Biochemist: The target is 5-formyltetrahydrofolate cyclo-ligase from Jannaschia.

Its sequence is: MDAMTPDSFTDLKRQARKQSLDARKAATREARASAATRLWAQLRETRGVVIAGYMPKGSEVSPLTAMRALWRDNTICVPVVTAEGAPLRFREWWPGCPTEEGAFGVEIPTEGGWRVPDILIVPLVAFDAGCNRLGYGGGFYDRTLAGLANARTIGLAVEAQRLVQVPREANDRALDYVVTESGVHRRPGTE

The starting minibinder is: MSLPEVIAKRKRLKRAYEKGDREELRKALAEYEKGLKAMMKAAGYPWEQADNLDPLFAEAKEILQ

In silico complex, binder last:
């Protein structure tokens, strides 16, 4: 029996990312729309809190429908990369707010206040039944979640991004739940 | 290279892409790639994720093939 080496763990992550990114790219417009609608439905009664969404890139499922529906009754914010290796900061967003281009071409707000989210909607490459998340490898959300212990955390994905088990390290924080077009996957012990 | 410098190189790439200027696109892509690699290494991103993190970078490379 062979023990897992650091290089084989890195290869496992690479393979998991490729599998789930390919599945995300192949997802139908209908699956993406259904997942986005379910996210809004989960949050539609929410009032008076700070909700972090994100500006979707590439084949990410978009949270914009929920963000646009909720901003009148809540404070919406989006992540801003301020430095390599730092946790994300979050800046207020509203429909039509002034933006400029940030890292990777992501539009970031230039006005509004900096916020600490009560609810954090998290993009992901892969997830599993335990709501463990695999990202792109830069660690921004992992560092950010470490500093936001009280935030409720929600992944947004299509079901095909689900793996049997996400490769993960012992100290990674699972999300509270992940919303897909197929339903809501809840972290064990979360209700 | 600082984050603002990398962002500026990306803006050059985007403009070249929008104009359809292949010679400028090649030059801008080469400069942006240097900054993107440095930024991704400092942040801990595997380089193979560059195309997924930045679809414009991926598209520019495809156009110039």
């Amino acid at each position: 029996m062979d023990a897992m080496t650091p290089d084989s763990f890195t290869d496992l992550k690479r393979q998991a990312r490729k599998q789930s990114l390919d599945a995300r790219k192949a997802a139908t417009r209908e699956a993406r729309a259904s997942a986005a609608t379910r996210l809004w439905a989960q949050l539609r009664e929410t009032r008076g809190v700070v909700i972090a969404g994100y500006m979707p890139k590439g084949s990410e499922v978009s949270p914009l429908t929920a963000m646009r529906a909720l901003w009148r009754d809540n404070t919406i914010c989006v992540p801003v990369v301020t430095a390599e290796g730092a946790p994300l900061r979050f800046r207020e967003w509203w429909p039509g707010c002034p933006t400029e281009e940030g890292a990777f071409g992501v539009e970031i707000p230039t006005e509004g206040g900096w916020r600490v989210p009560d609810i954090l909607i998290v993009p992901l490459v892969a997830f599993d039944a335990g709501c463990n998340r695999l990202g792109y490898g830069g660690g921004f959300y992992d560092r950010t979640l470490a500093g936001l212990a009280n935030a409720r955390t929600i992944g947004l994905a299509v079901e095909a991004q689900r793996l049997v088990q996400v490769p993960r390290e012992a100290n990674d924080r699972a999300l509270d739940y992940v919303v897909t077009e197929s339903g809501v996957h809840r972290r064990p012990g979360t209700e | 290279m600082s984050l603002p410098e990398v962002i500026a190189k990306r803006k050059r790439l985007k403009r070249a892409y929008e104009k359809g200027d292949r010679e400028e696109l090649r030059k801008a892509l080469a400069e942006y790639e240097k900054g993107l690699k440095a930024m991704m290494k400092a942040a801990g991103y595997p380089w193979e994720q560059a195309d997924n993190l930045d679809p414009l970078f991926a598209e520019a490379k495809e156009i110039l093939q």

What does the site look like?

Structural biologist: It combines the target's loop residues Phe104, Tyr136, Gly137 and Gly138 with Glu101 and Gly102 on a strand, and Arg14, Arg17, Leu21 and Phe140 in helices. All structures and outcomes here are model predictions, untested by experiment.

Biochemist: What does K11G do in the binder's first helix?

Structural biologist: It is predicted to be tolerated, and the start remains the running best. Lys11 only grazes target Glu101, so glycine probably has little to lose, and binder Lys14 now meets that glutamate.

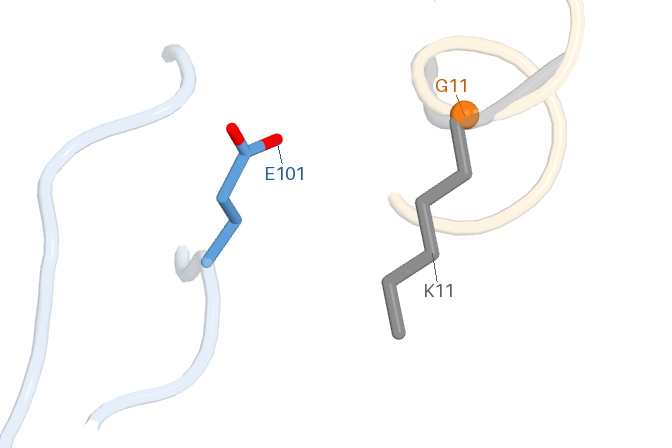
K11G beside target Glu101, with the old side chain gray, the new one orange and target residues blue. The close-ups each come from a single predicted structure, whose polar contacts are dashed; some don't hold up in repeat predictions, and the text doesn't count them.

Biochemist: And P46Y, in the loop after helix 2?

Structural biologist: Predicted affinity decreases. Proline rests against target Gly137, whereas tyrosine lies against target Arg17. Binder Gln49 loses Arg17 and binder Asn52 loses target Tyr136, which a new contact between binder Leu53 and target Lys57 apparently cannot offset.

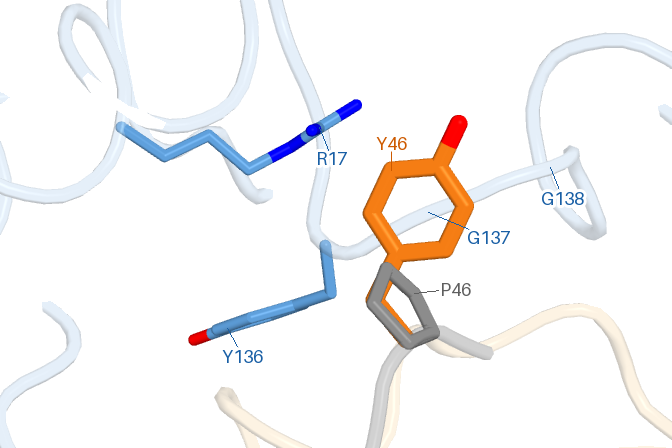
P46Y with target Arg17, Tyr136, Gly137 and Gly138.

Biochemist: How about I7S, in helix 1?

Structural biologist: This candidate is a poorer predicted binder. Ile7 sits against target Gly102, which the smaller serine hardly reaches, and binder Leu3 loses target Ala103. Nonpolar bulk may help seat this helix on the strand.

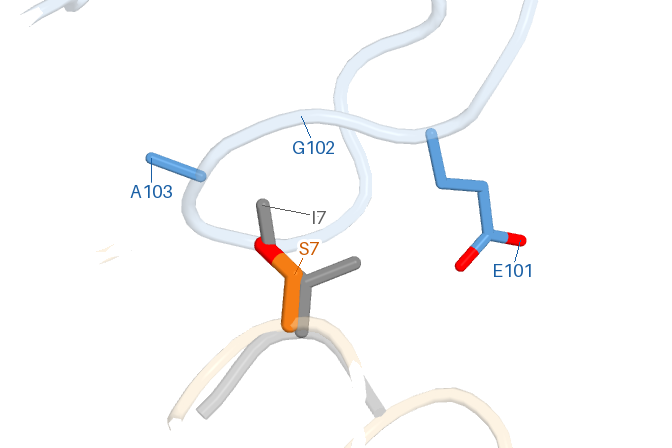
I7S with target Glu101, Gly102 and Ala103.

Biochemist: What about D54L, in the loop after helix 3?

Structural biologist: It is predicted to be severely damaging. Asp54 touches target Phe104, and with leucine the binder has no reliable placement. Aspartate often supports turns between helices, though the contacts alone don't establish that here.

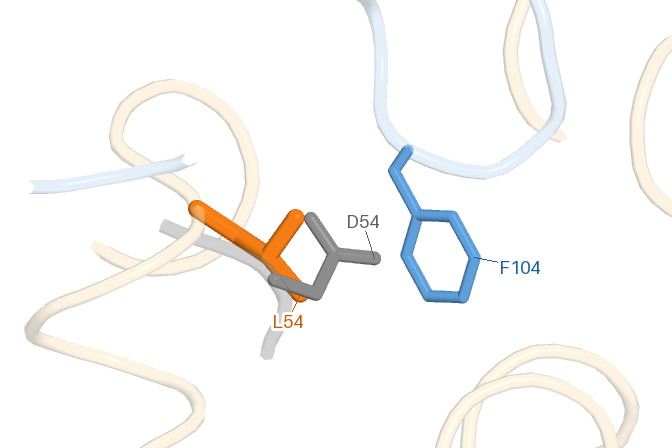
D54L with target Phe104.

Biochemist: And N52V, in helix 3?

Structural biologist: Predicted affinity is about unchanged, so the edit is not kept. Valine preserves asparagine's packing against target Leu21 and Tyr136 but gives up its hydrogen bond to target Lys25, suggesting that bond is dispensable.

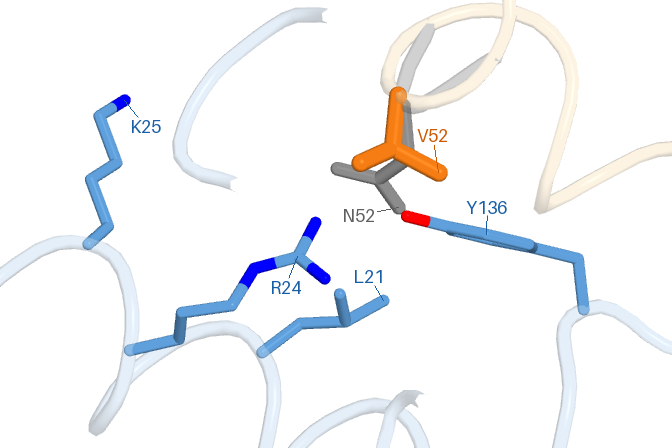
N52V with target Leu21, Arg24, Lys25 and Tyr136.

Biochemist: Back in helix 1, what does I7D do?

Structural biologist: It is predicted to destabilize the complex greatly. Isoleucine's fit against target Gly102 gives way to an uncertain binding mode. Like serine, aspartate removes nonpolar bulk, and it may also repel nearby target Glu101.

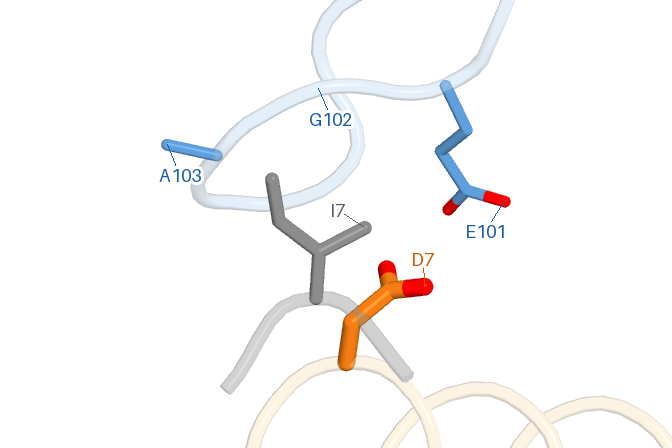
I7D with target Glu101, Gly102 and Ala103.

Biochemist: What happens with L53E, in helix 3?

Structural biologist: The candidate is predicted to bind far more weakly. Leu53 lies against target Phe104 and Tyr136. Glutamate keeps Phe104 and forms a salt bridge with target Lys57, but loses Tyr136. Elsewhere, binder Ala43 loses target Phe140, binder Tyr45 loses target Gly137, and binder Glu48 loses its bridge to target Arg14. A charge seems ill suited to this aromatic patch.

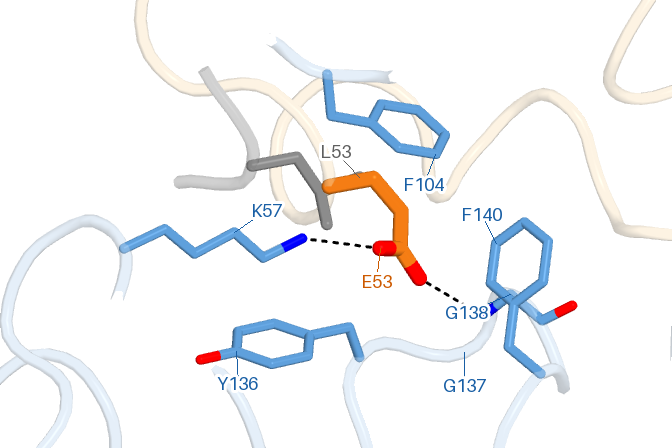
L53E with target Lys57, Phe104, Tyr136 and Phe140.

Biochemist: Suppose K11E, N52Y and D54T come together?

Structural biologist: Predicted affinity decreases sharply. The binder cannot be placed with confidence, leaving Asn52's contacts with target Leu21, Lys25 and Tyr136, and Asp54's with target Phe104, without clear replacements. D54L makes losing aspartate a suspect, but no edit is isolated.

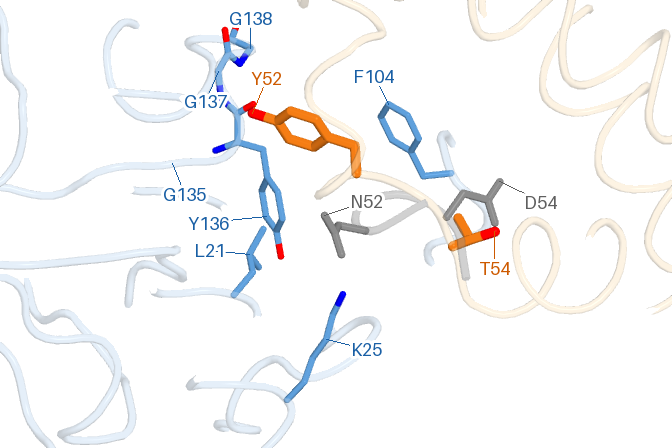
N52Y and D54T laid onto the earlier design's pose, with target Leu21, Lys25, Phe104 and Tyr136.

Biochemist: And K11N with M40R in helix 2 and P55N in helix 4?

Structural biologist: That is a much poorer predicted binder, with no dependable docking. Lys11 and Pro55 only skim the target, while Met40 presses against target Phe104. Putting a charge there is a plausible cause, though any of the three could contribute.

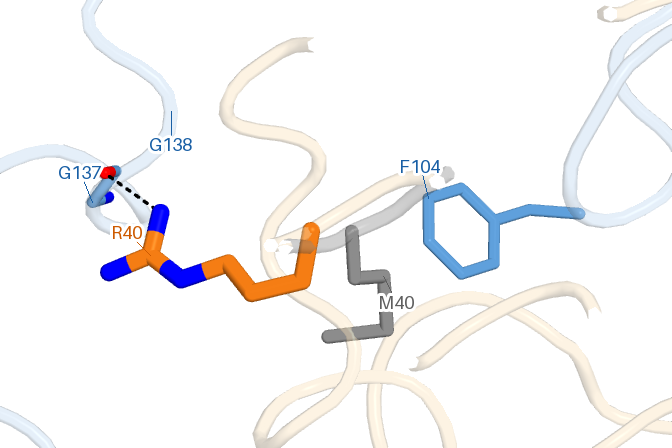
M40R with target Phe104, Gly137 and Gly138.

Biochemist: What about L36Y, in helix 2?

Structural biologist: It is predicted to be very damaging. Leu36 also leans on target Phe104, and tyrosine leaves the arrangement of the complex uncertain. Its larger ring may not fit the space.

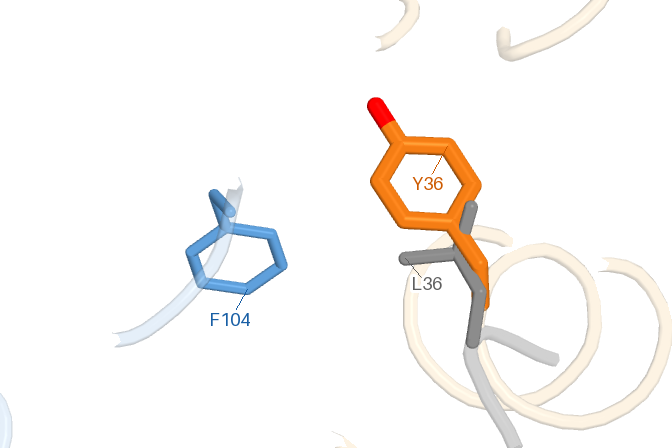
L36Y with target Phe104.

Biochemist: And G44H, in the loop after helix 2?

Structural biologist: It is predicted to be tolerated, without gain, so the start is still the running best. Glycine brushes target Gly137 and Gly138, and histidine merely brushes Gly137, adding no real packing.

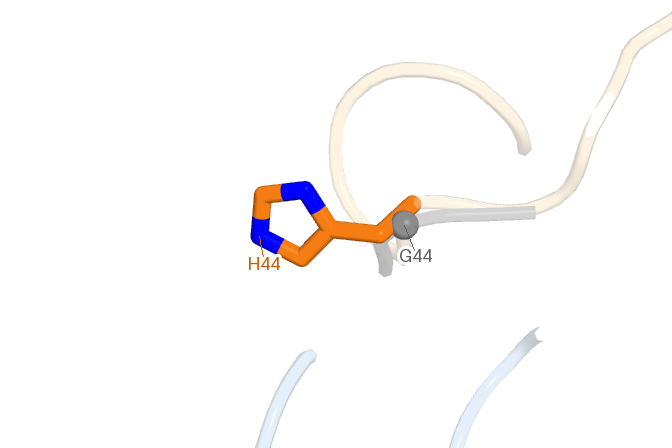
G44H, with no target residue near enough to be drawn.

Biochemist: What does Q49M do in helix 3?

Structural biologist: Predicted affinity increases, and this candidate becomes the running best. Glutamine packs against target Arg17 alone, while methionine also reaches target Leu21 and Tyr136. A flexible nonpolar chain probably suits those surfaces better than an amide.

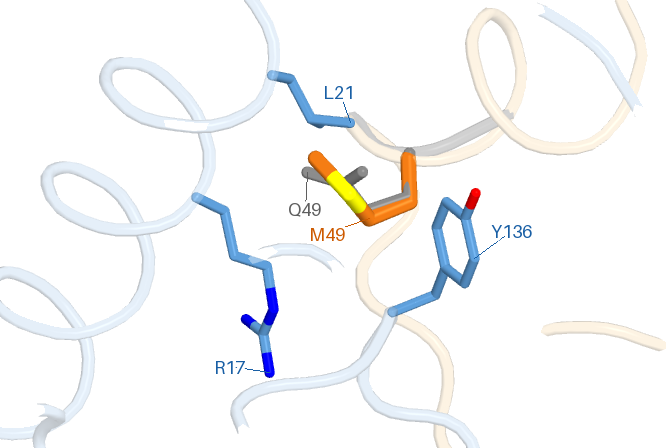
Q49M with target Arg17, Leu21 and Tyr136.

Biochemist: With Met49 in place, how does the neighboring E48D fare?

Structural biologist: Predicted binding is about the same, and Glu48 stays. Either acid packs against target Arg14 and forms a salt bridge with it, so length seems to matter little.

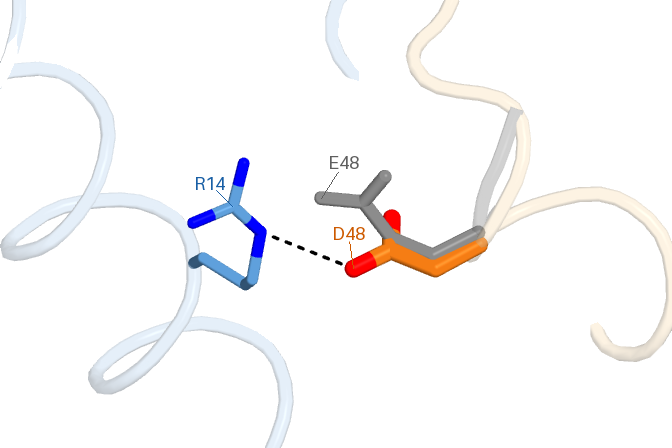
E48D with target Arg14.

Biochemist: And N52A, in the same helix?

Structural biologist: It is predicted to be advantageous and joins Q49M in the running best. Alanine keeps the contact with target Leu21 and drops the hydrogen bond to target Lys25. Valine also drops that bond, without benefit, but beside Gln49. A small residue may fit better beside Met49, although the contacts don't explain the gain.

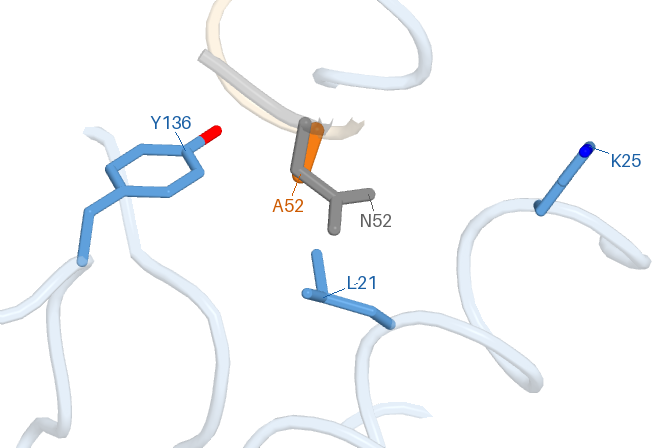
N52A with target Leu21, Lys25 and Tyr136.

Biochemist: What about K14R in helix 1, A43F in helix 2 and E48D together?

Structural biologist: The candidate is predicted to bind more tightly, and all three edits enter the running best. Binder Lys14 scarcely reaches target Glu101, whereas arginine forms a salt bridge with it, and binder Ile7 now touches it too. Phe43 keeps alanine's contact with target Phe140 and extends to target Val81 and Glu84. Asp48 retains the bridge to the target's own Arg14. Since E48D alone is neutral, the gain probably comes from one or both of the others.

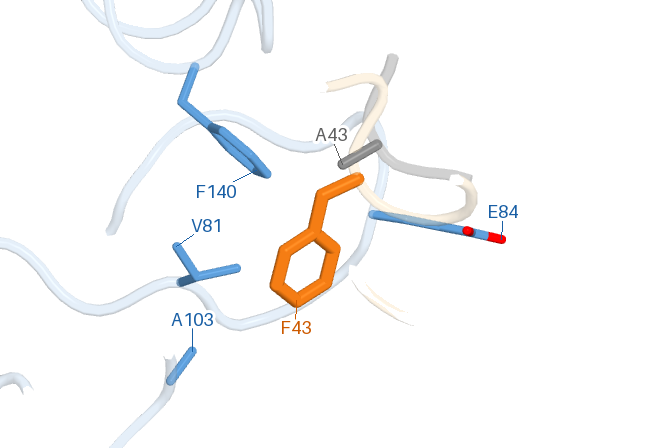
A43F with target Val81, Glu84, Ala103 and Phe140.

Biochemist: And M49D, in helix 3?

Structural biologist: It is predicted to destabilize the complex strongly, so Met49 stays. Aspartate loses target Leu21 and only grazes target Arg17 and Tyr136. Binder Ala52 also loses Tyr136, and binder Asp54 loses target Phe104. Even near an arginine, this position appears to reward nonpolar packing over negative charge.

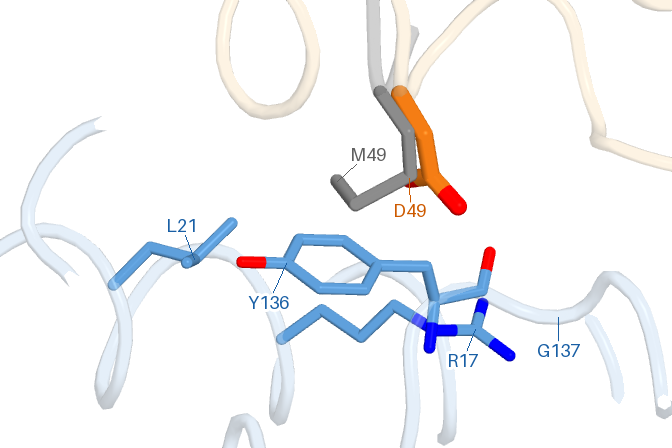
M49D with target Arg17, Leu21, Tyr136 and Gly137.

Biochemist: Which design is best overall?

Structural biologist: The one carrying K14R, A43F, E48D, Q49M and N52A. It is a far better predicted binder than the start, with a confidently modelled interface.

Its sequence is: MSLPEVIAKRKRLRRAYEKGDREELRKALAEYEKGLKAMMKAFGYPWDMADALDPLFAEAKEILQ

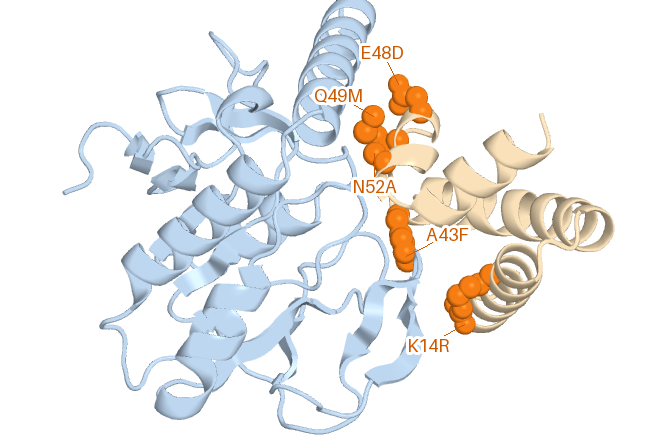
The final complex, with the target pale blue, the binder pale orange and side chains that differ from the start as orange spheres.

Biochemist: So what does this target want from a binder?

Structural biologist: The predictions favor a largely nonpolar cradle for target Phe104, made of binder Leu36, Met39, Met40, Tyr45 and Leu53. They favor methionine at binder position 49 and a small residue at 52 against target Leu21 and Tyr136, nonpolar bulk at 7, and keeping Pro46 and Asp54 in the binder's loops.

Around that core, they favor binder Arg10 and Arg14 facing target Glu101, either acid at 48 facing target Arg14, and binder Phe43 reaching target Val81 and Phe140, though K14R and A43F are supported only in combination. Binder positions 11 and 44 appear more forgiving. The predictions argue against acids at 7, 49 or 53, serine at 7, tyrosine at 36 or 46, and leucine at 54.